Scientist: The target is a MerR-family transcriptional regulator from Bacillales, possibly just one domain of it.

Its sequence is: MSKDYTINEAAKILGVHKDTIKYWEERNLIPRARRSIKNSPRHSYRIYNVDEIRAIAKIRGIYDVELDAAIHNFHIWERK

The starting binder is an antibody Fv: VH: QVQLVQSGAEVKKPGASVKVSCKASGYTFTTYAMNWVRQATGQGLEWMGWINPGRDKTGYAQKFQGRVTMTRNTSISTAYMELSSLRSEDTAVYYCARFYSLNSPTGLGYWGQGTTVTVSS VL: QSVLTQPPSVSAAPGQKVTISCSGSSSNIGGVAVSWYQQLPGTAPKLLIYQYNKRPSGIPDRFSGSKSGTSATLGITGLQTGDEADYYCGTLALSPKSDDVFGGGTKLTVL

Backbone model:
């Protein structure tokens, strides 16, 4: 079962502000994010899995090894 | 095949406006932003802005804020760039361009043939 | 705003190799992928390299790209007289507060 990340979590992994991810979406550099519909449609928020984050990382030009390290370090850091 | 075909050359006087068109074919027009880039004779490339044709959203380079308007007509897959208050410095070739791939969207892979705009008194 | 700096010209003989540098900052080259463009006289630019080191379909592997810190490099091996052109590096817009930027261009002369 893959983990879904919020836009804030994806932004931390990608090393950018969340507004930059929204800008890339608005500019059609990336597809529209999937939405969580927990509680109601009016409370939906963007979600991303690891594969979606990898696809977005291409804008950063991050090699897959560097991105995998960033994802790993995010999980280590979040446990503290 | 992706193609971007632009309108023909324009000659304008200072203070006028110009509207350049870019007709897209060979892909779903609304899924890619259209970029506009210009190049004065003997000069480099200068990015002007983008339009998302699916959402009618735009972003303009700071230099052109207030003078440029980017629009589109999705029924004919055509993007437009209008530059107002023209000056001699606006004499350039104007290009529309789309990035190469949704899977790797980091380079402008498809370019129109260019539209020469000459601003002279 | 950051400027991408390229040498104004480079030259080499047919069959040799050449590199073209693009120097920037953490807000452009260090923050987003770099692309390279070839512009033959009187024509639209042509994408050679995207995402620092990837080639679109139809670009031969004698064109290569790399990155180190805030600098990117285009490499061309086996130079041909038809490679004589202007070459630009560029980045797509990084954030809502940043413009896309191109380097000033490099004229390659094949002697």
């Amino acid at each position: 079962m893959s983990k879904d990340y919020t836009i804030n979590e994806a932004a931390k992994i990608l090393g950018v502000h969340k507004d930059t991810i929204k800008y890339w979406e608005e500019r059609n550099l990336i597809p529209r994010a999937r939405r969580s519909i927990k509680n109601s449609p009016r409370h939906s928020y963007r979600i991303y899995n690891v594969d979606e984050i990898r696809a977005i990382a291409k804008i950063r030009g991050i090699y897959d090894v560097e991105l995998d390290a960033a994802i790993h370090n995010f999980h280590i850091w979040e446990r503290k | 095949q992706v193609q971007l075909v632009q309108s023909g050359a324009e000659v304008k006087k200072p203070g006028a406006s110009v509207k350049v068109s870019c007709k897209a074919s060979g892909y779903t027009f609304t899924t890619y932003a259209m970029n506009w880039v210009r190049q004065a004779t003997g000069q480099g490339l200068e990015w002007m802005g983008w339009i998302n044709p699916g959402r009618d959203k735009t972003g303009y380079a700071q230099k052109f804020q207030g003078r440029v308007t980017m629009t589109r007509n999705t029924s004919i897959s055509t993007a437009y760039m209008e530059l107002s208050s023209l000056r001699s410095e606006d004499t350039a070739v104007y290009y529309c361009a789309r990035f190469y791939s949704l899977n790797s969207p980091t380079g402008l892979g498809y370019w129109g043939q260019g539209t020469t705009v000459t601003v002279s008194s | 705003q950051s400027v991408l700096t390229q040498p104004p010209s480079v030259s080499a003989a047919p069959g040799q190799k050449v590199t073209i540098s693009c120097s920037g900052s953490s807000s452009n080259i260090g923050g987003v992928a770099v692309s390279w463009y070839q512009q033959l006289p009187g024509t639209a630019p042509k994408l050679l390299i995207y995402q620092y080191n990837k080639r679109p379909s139809g670009i031969p592997d004698r064109f290569s790209g790399s990155k180190s810190g805030t600098s990117a490099t285009l490499g061309i091996t086996g130079l041909q007289t038809g490679d004589e052109a202007d070459y630009y590096c560029g980045t797509l817009a990084l954030s809502p507060k940043s413009d896309d930027v191109f380097g000033g261009g490099t004229k390659l002369t094949v002697l």

Where is the site?

Colleague: It spans helices and loops in two stretches of the target, roughly T20 to R32 and K58 to Y63. Numbering runs sequentially along each chain, not by an antibody scheme. All the structures and binding effects here are computed, not measured.

Scientist: What does light-chain A33V, in CDR-L1, do?

Colleague: The mutant is predicted to bind more weakly than the parent, meaning the best design so far. The alanine's backbone hydrogen-bonds to the backbone of target I59. Branched valine may crowd that close approach, but the mutant has no reliable pose to confirm it.

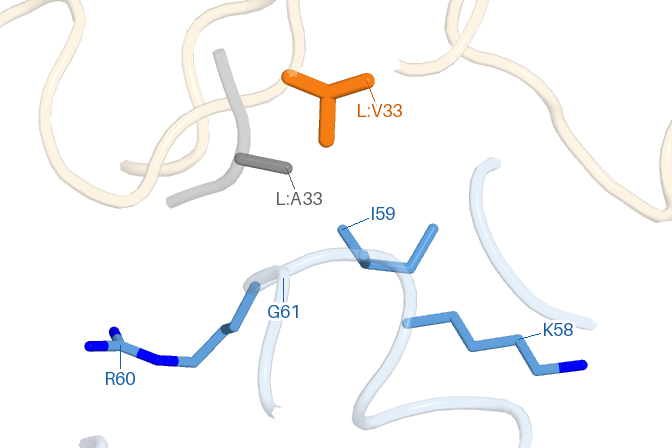
Light-chain A33V, with the old side chain gray, the new one orange, and target K58, I59, R60 and G61 blue. Only one of the repeated predictions is pictured each time, with dashes for its possible hydrogen bonds; some don't hold up in repeat predictions, and the text doesn't count them.

Scientist: And light-chain P96N, in CDR-L3?

Colleague: Computed binding goes down sharply. Proline rests against target Y23, whereas the asparagine mutant cannot be placed with confidence. A flexible, polar residue probably gives up both the ring's nonpolar surface and its restraint on the loop.

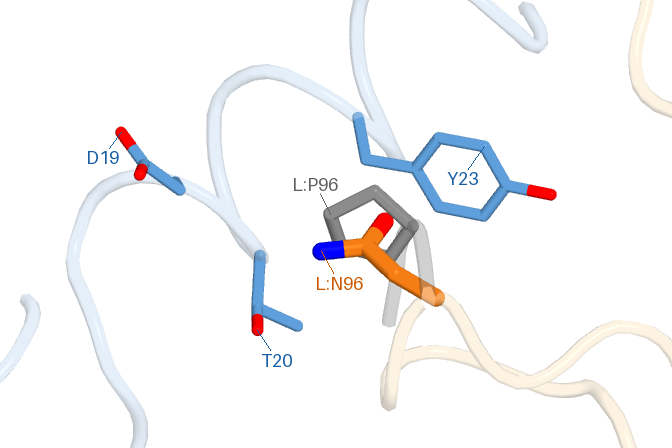
Light-chain P96N, overlaid on the parent's pose, with target D19, T20 and Y23.

Scientist: What about light-chain A93M, in the same loop?

Colleague: It comes out far behind in the prediction. Alanine only grazes target Y23, W24 and R27. The mutant's arrangement is uncertain, but there may simply be too little room there for a long methionine.

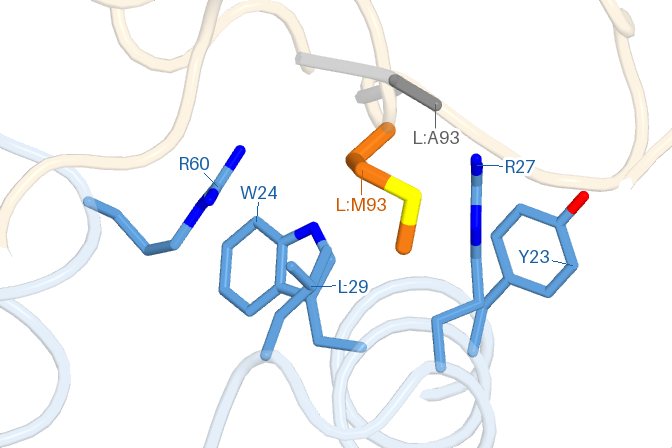
Light-chain A93M among target Y23, W24, R27, L29 and R60.

Scientist: How does heavy-chain W50K, in CDR-H2, fare?

Colleague: That substitution is predicted to weaken binding greatly. Tryptophan hydrogen-bonds to target Y23 and lies against Y23, E26 and R27. No dependable pose emerges with lysine, which lacks the broad ring and would plausibly bring positive charge close to target R27.

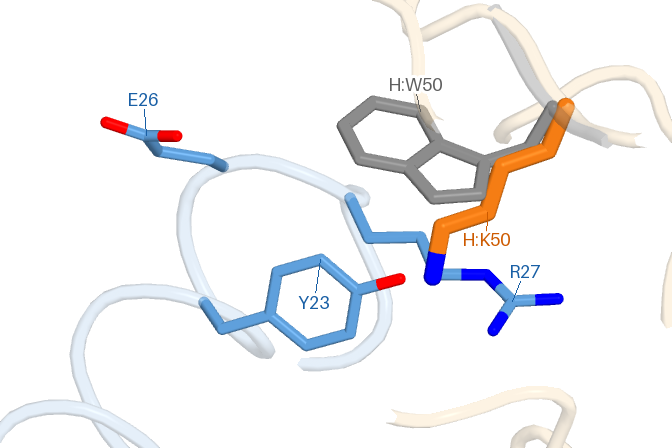
Heavy-chain W50K, laid onto the parent's pose, with target Y23, E26 and R27.

Scientist: What happens with heavy-chain N103Q, in CDR-H3?

Colleague: The mutant is predicted to bind much more weakly. Asparagine makes only marginal contact with target K58, and the glutamine version has no trustworthy placement. The contacts do not explain why one extra methylene costs so much.

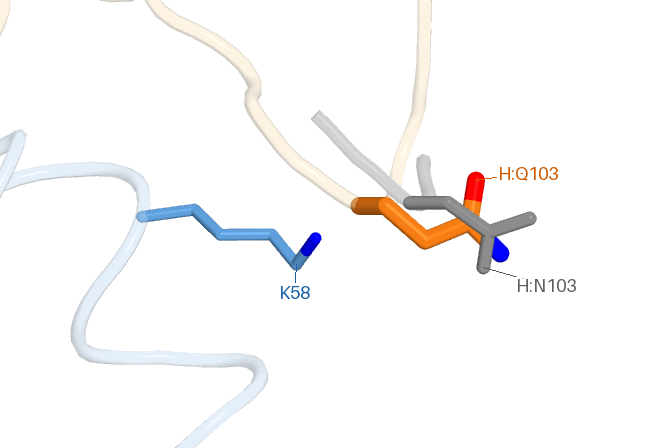
Heavy-chain N103Q, superimposed on the parent's pose, beside target K58.

Scientist: And heavy-chain W50D?

Colleague: Computed binding drops steeply, and the modelled complex is uncertain. Aspartate could in principle pair with target R27, but it is too small to cover Y23, E26 and R27 as tryptophan does. With either charge faring badly, the missing ring is the likelier cause.

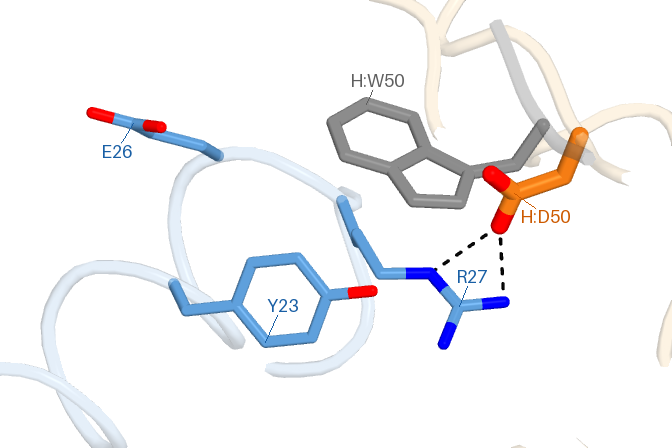
Heavy-chain W50D with target Y23, E26 and R27.

Scientist: What does light-chain Y52D do in CDR-L2?

Colleague: It falls far behind in the prediction, so the starting design is still the parent. Tyrosine lies against target G61, while the aspartate mutant finds no convincing pose. Glycine leaves its backbone accessible, and a negative charge may be poorly accommodated against it.

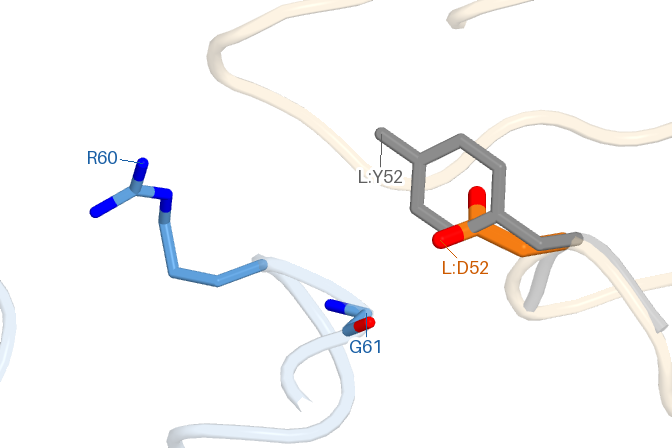
Light-chain Y52D, overlaid on the parent's pose, near target R60 and G61.

Scientist: How about light-chain S95D, in CDR-L3?

Colleague: This mutant is predicted to bind more tightly and becomes the parent. Serine brushes target T20 and Y23, and aspartate brushes only Y23. The gains are next door: light-chain A93 adds a backbone hydrogen bond to target W24, and light-chain L94 settles against that tryptophan. Aspartate may therefore act by shaping the loop.

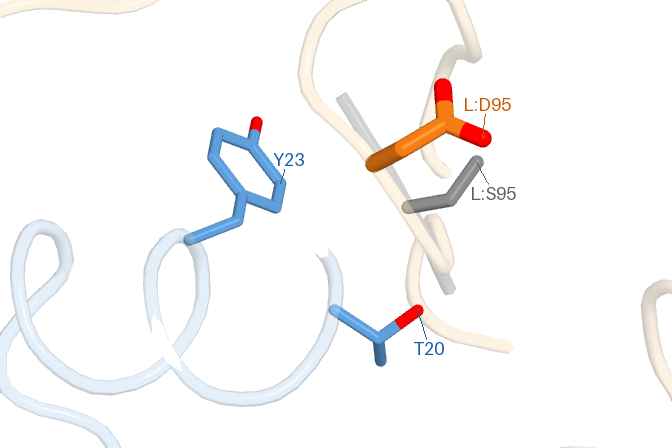
Light-chain S95D beside target T20 and Y23.

Scientist: And heavy-chain F99H, in CDR-H3?

Colleague: Computed binding goes up, and the substitution is carried forward. Both rings sit against target L29, while heavy-chain N52 loses its packing against target N28, so the contacts do not account for the gain. A smaller, more polar ring might suit these surroundings better.

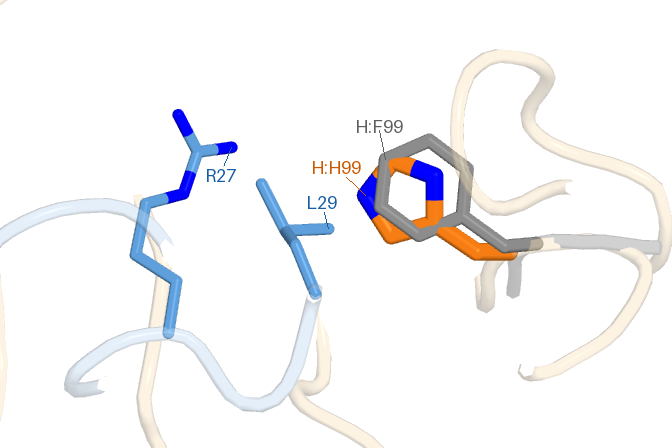
Heavy-chain F99H with target R27 and L29.

Scientist: What comes of combining heavy-chain W50L with light-chain P96E?

Colleague: The pair is predicted to weaken binding severely, leaving no credible pose. Both original residues lean on target Y23, and the tryptophan also hydrogen-bonds to it. Leucine cannot make that bond, and glutamate replaces a rigid ring with a flexible, charged chain. Either or both could be responsible.

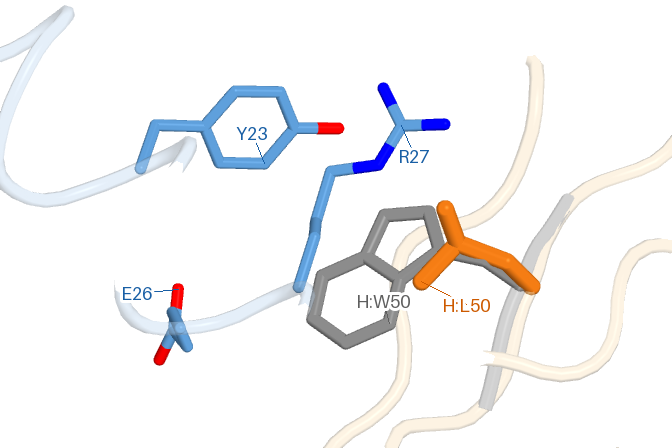
Heavy-chain W50L, laid onto the parent's pose, with target Y23, E26 and R27.

Scientist: What about light-chain G30M in CDR-L1 with light-chain L92K in CDR-L3?

Colleague: That mutant is predicted to bind far more weakly, and its placement is unresolved. In the parent, the glycine's backbone hydrogen-bonds to target R60, and the leucine skims target R27, L29 and I59. Methionine might distort the loop, or lysine might bury a charge, but the effects cannot be separated.

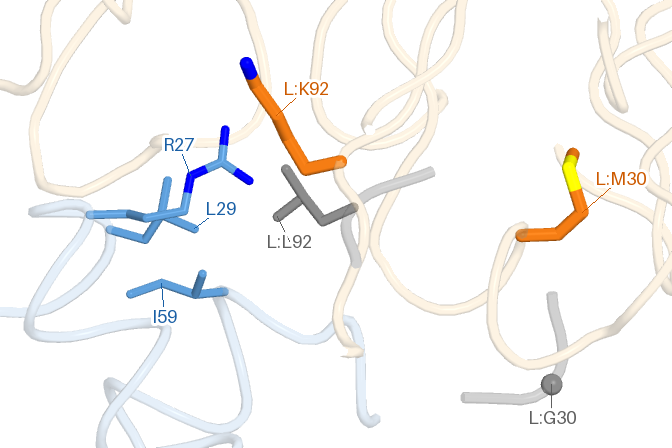
Light-chain L92K and G30M, with target R27, L29 and I59.

Scientist: And heavy-chain L102V in CDR-H3 with light-chain L94F in CDR-L3?

Colleague: Computed binding is about level, so the parent stays. At heavy-chain 102, faint contact with target N28 and L29 shrinks to L29 alone. Light-chain 94 keeps its backbone hydrogen bond to target T20, but its packing moves from target T20 and W24 to V16. The substitutions may each be neutral, or they may cancel.

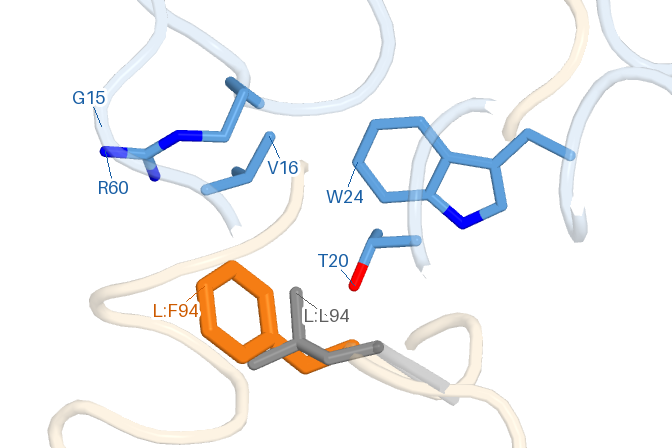
Light-chain L94F among target G15, V16, T20, W24 and R60.

Scientist: How does light-chain Y52F compare?

Colleague: It comes out roughly even in the prediction and is not kept. Phenylalanine meets target G61 as tyrosine does, suggesting the hydroxyl is dispensable. Heavy-chain N103 gains a backbone hydrogen bond to target K58, and light-chain V32 gains packing against target W24, without a clear net benefit.

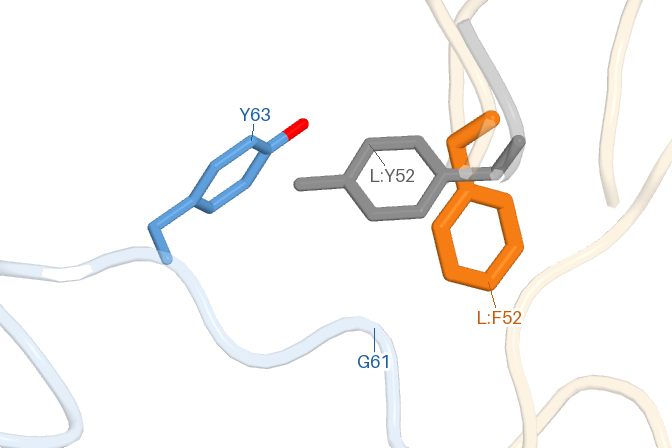
Light-chain Y52F beside target G61 and Y63.

Scientist: What does heavy-chain P105V do in CDR-H3?

Colleague: Predicted binding hardly changes, and proline stays. Both side chains nestle against target L29 and I59. This nonpolar patch seems to accept a compact hydrocarbon with or without a ring.

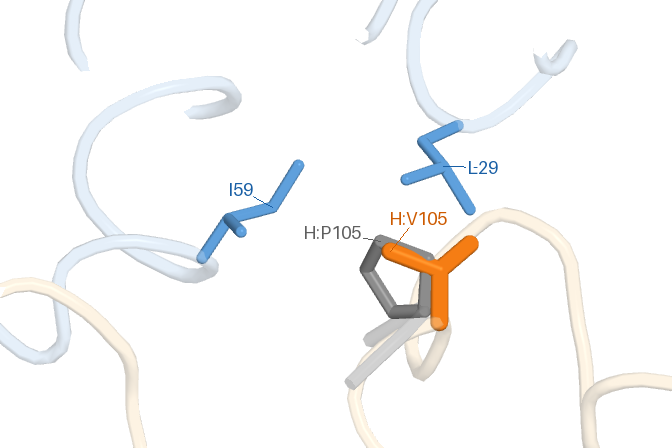
Heavy-chain P105V with target L29 and I59.

Scientist: And heavy-chain T30Y, in CDR-H1?

Colleague: The mutant is predicted to bind about as tightly as the parent, which is retained. Either residue hydrogen-bonds to target N28 through its backbone, which probably explains why the side chain matters little.

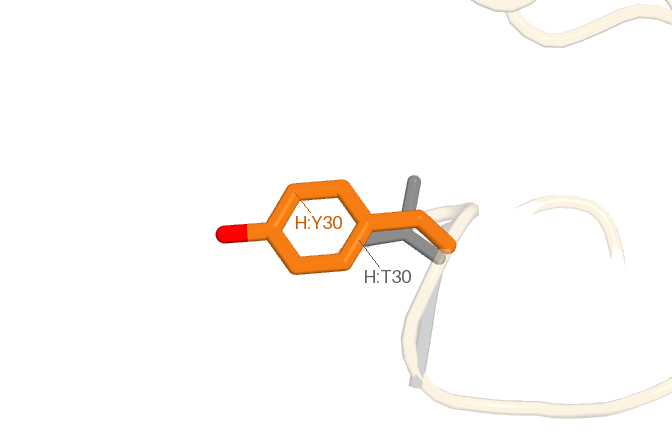
Heavy-chain T30Y, with no target residue close enough to be drawn.

Scientist: What about heavy-chain T31S, in CDR-H1, together with light-chain Y52N?

Colleague: The pair comes out ahead in the prediction, and both are carried forward. Threonine only grazes target N28, whereas serine makes a backbone hydrogen bond to it. Asparagine trades tyrosine's packing for a hydrogen bond to the backbone of target G61, and light-chain V32 picks up contact with target W24. A neutral amide can donate a hydrogen bond where aspartate cannot, which may explain their different outcomes, but neither substitution can take the credit alone.

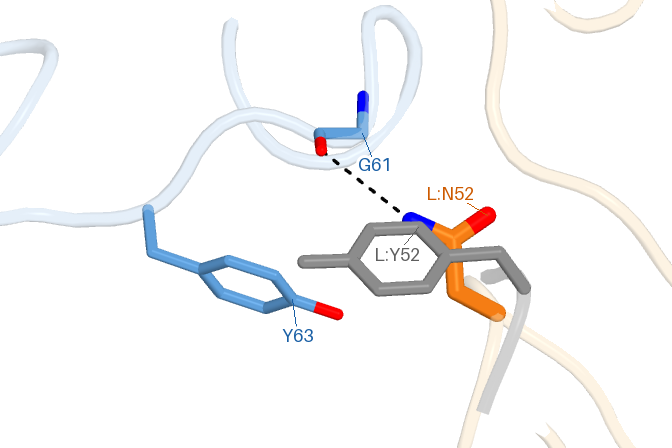
Light-chain Y52N beside target G61 and Y63.

Scientist: And heavy-chain T106S, in CDR-H3?

Colleague: Computed binding is essentially unchanged, so threonine stays. It presses against target I59, while serine, a methyl group smaller, has no lasting target contact. A new hydrogen bond between the backbones of light-chain A33 and target R60 may offset the loss.

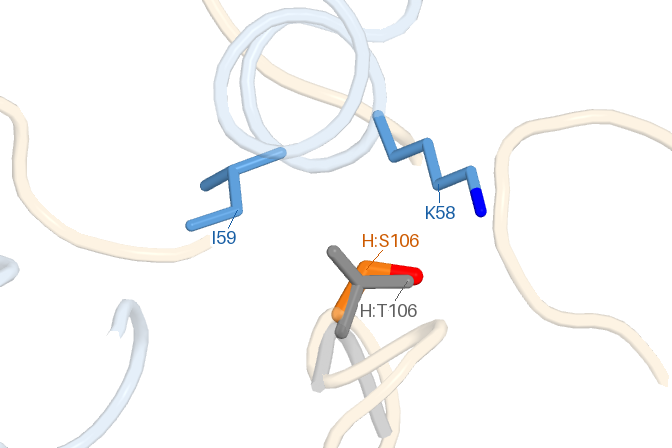
Heavy-chain T106S near target K58 and I59.

Scientist: Which design ranks highest overall?

Colleague: The one with heavy-chain T31S and F99H and light-chain Y52N and S95D. It is predicted to bind much more tightly than the start, with moderate confidence in its modelled interface.

Its sequence is: VH: QVQLVQSGAEVKKPGASVKVSCKASGYTFTSYAMNWVRQATGQGLEWMGWINPGRDKTGYAQKFQGRVTMTRNTSISTAYMELSSLRSEDTAVYYCARHYSLNSPTGLGYWGQGTTVTVSS VL: QSVLTQPPSVSAAPGQKVTISCSGSSSNIGGVAVSWYQQLPGTAPKLLIYQNNKRPSGIPDRFSGSKSGTSATLGITGLQTGDEADYYCGTLALDPKSDDVFGGGTKLTVL

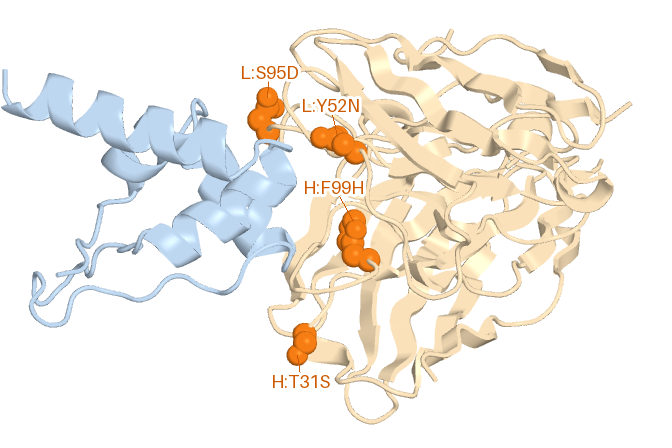
The whole final complex, with the target pale blue, the binder pale orange and side chains that differ from the start as orange spheres.

Scientist: So what does this target want from a binder?

Colleague: Around target Y23, E26 and R27, the predictions favor a broad tryptophan ring at heavy-chain 50, proline at light-chain 96 and a small residue at light-chain 93. Target R27 also has a hydrogen bond with heavy-chain N35 and a salt bridge with light-chain D100, though no mutant tests those. Aspartate is preferred to serine at light-chain 95, perhaps because it helps its neighbors reach target W24.

At target L29 and I59, they favor histidine over phenylalanine at heavy-chain 99 and accept proline or valine at heavy-chain 105. Along target I59 to G61, they favor alanine over valine at light-chain 33 and an uncharged residue at light-chain 52. An aromatic ring serves there, but asparagine, paired with serine at heavy-chain 31, ranks highest.

The predictions argue against added bulk at light-chain 33 or 93, aspartate at light-chain 52, glutamine at heavy-chain 103, the light-chain G30M and L92K pair, and giving up the tryptophan or proline that rests on target Y23.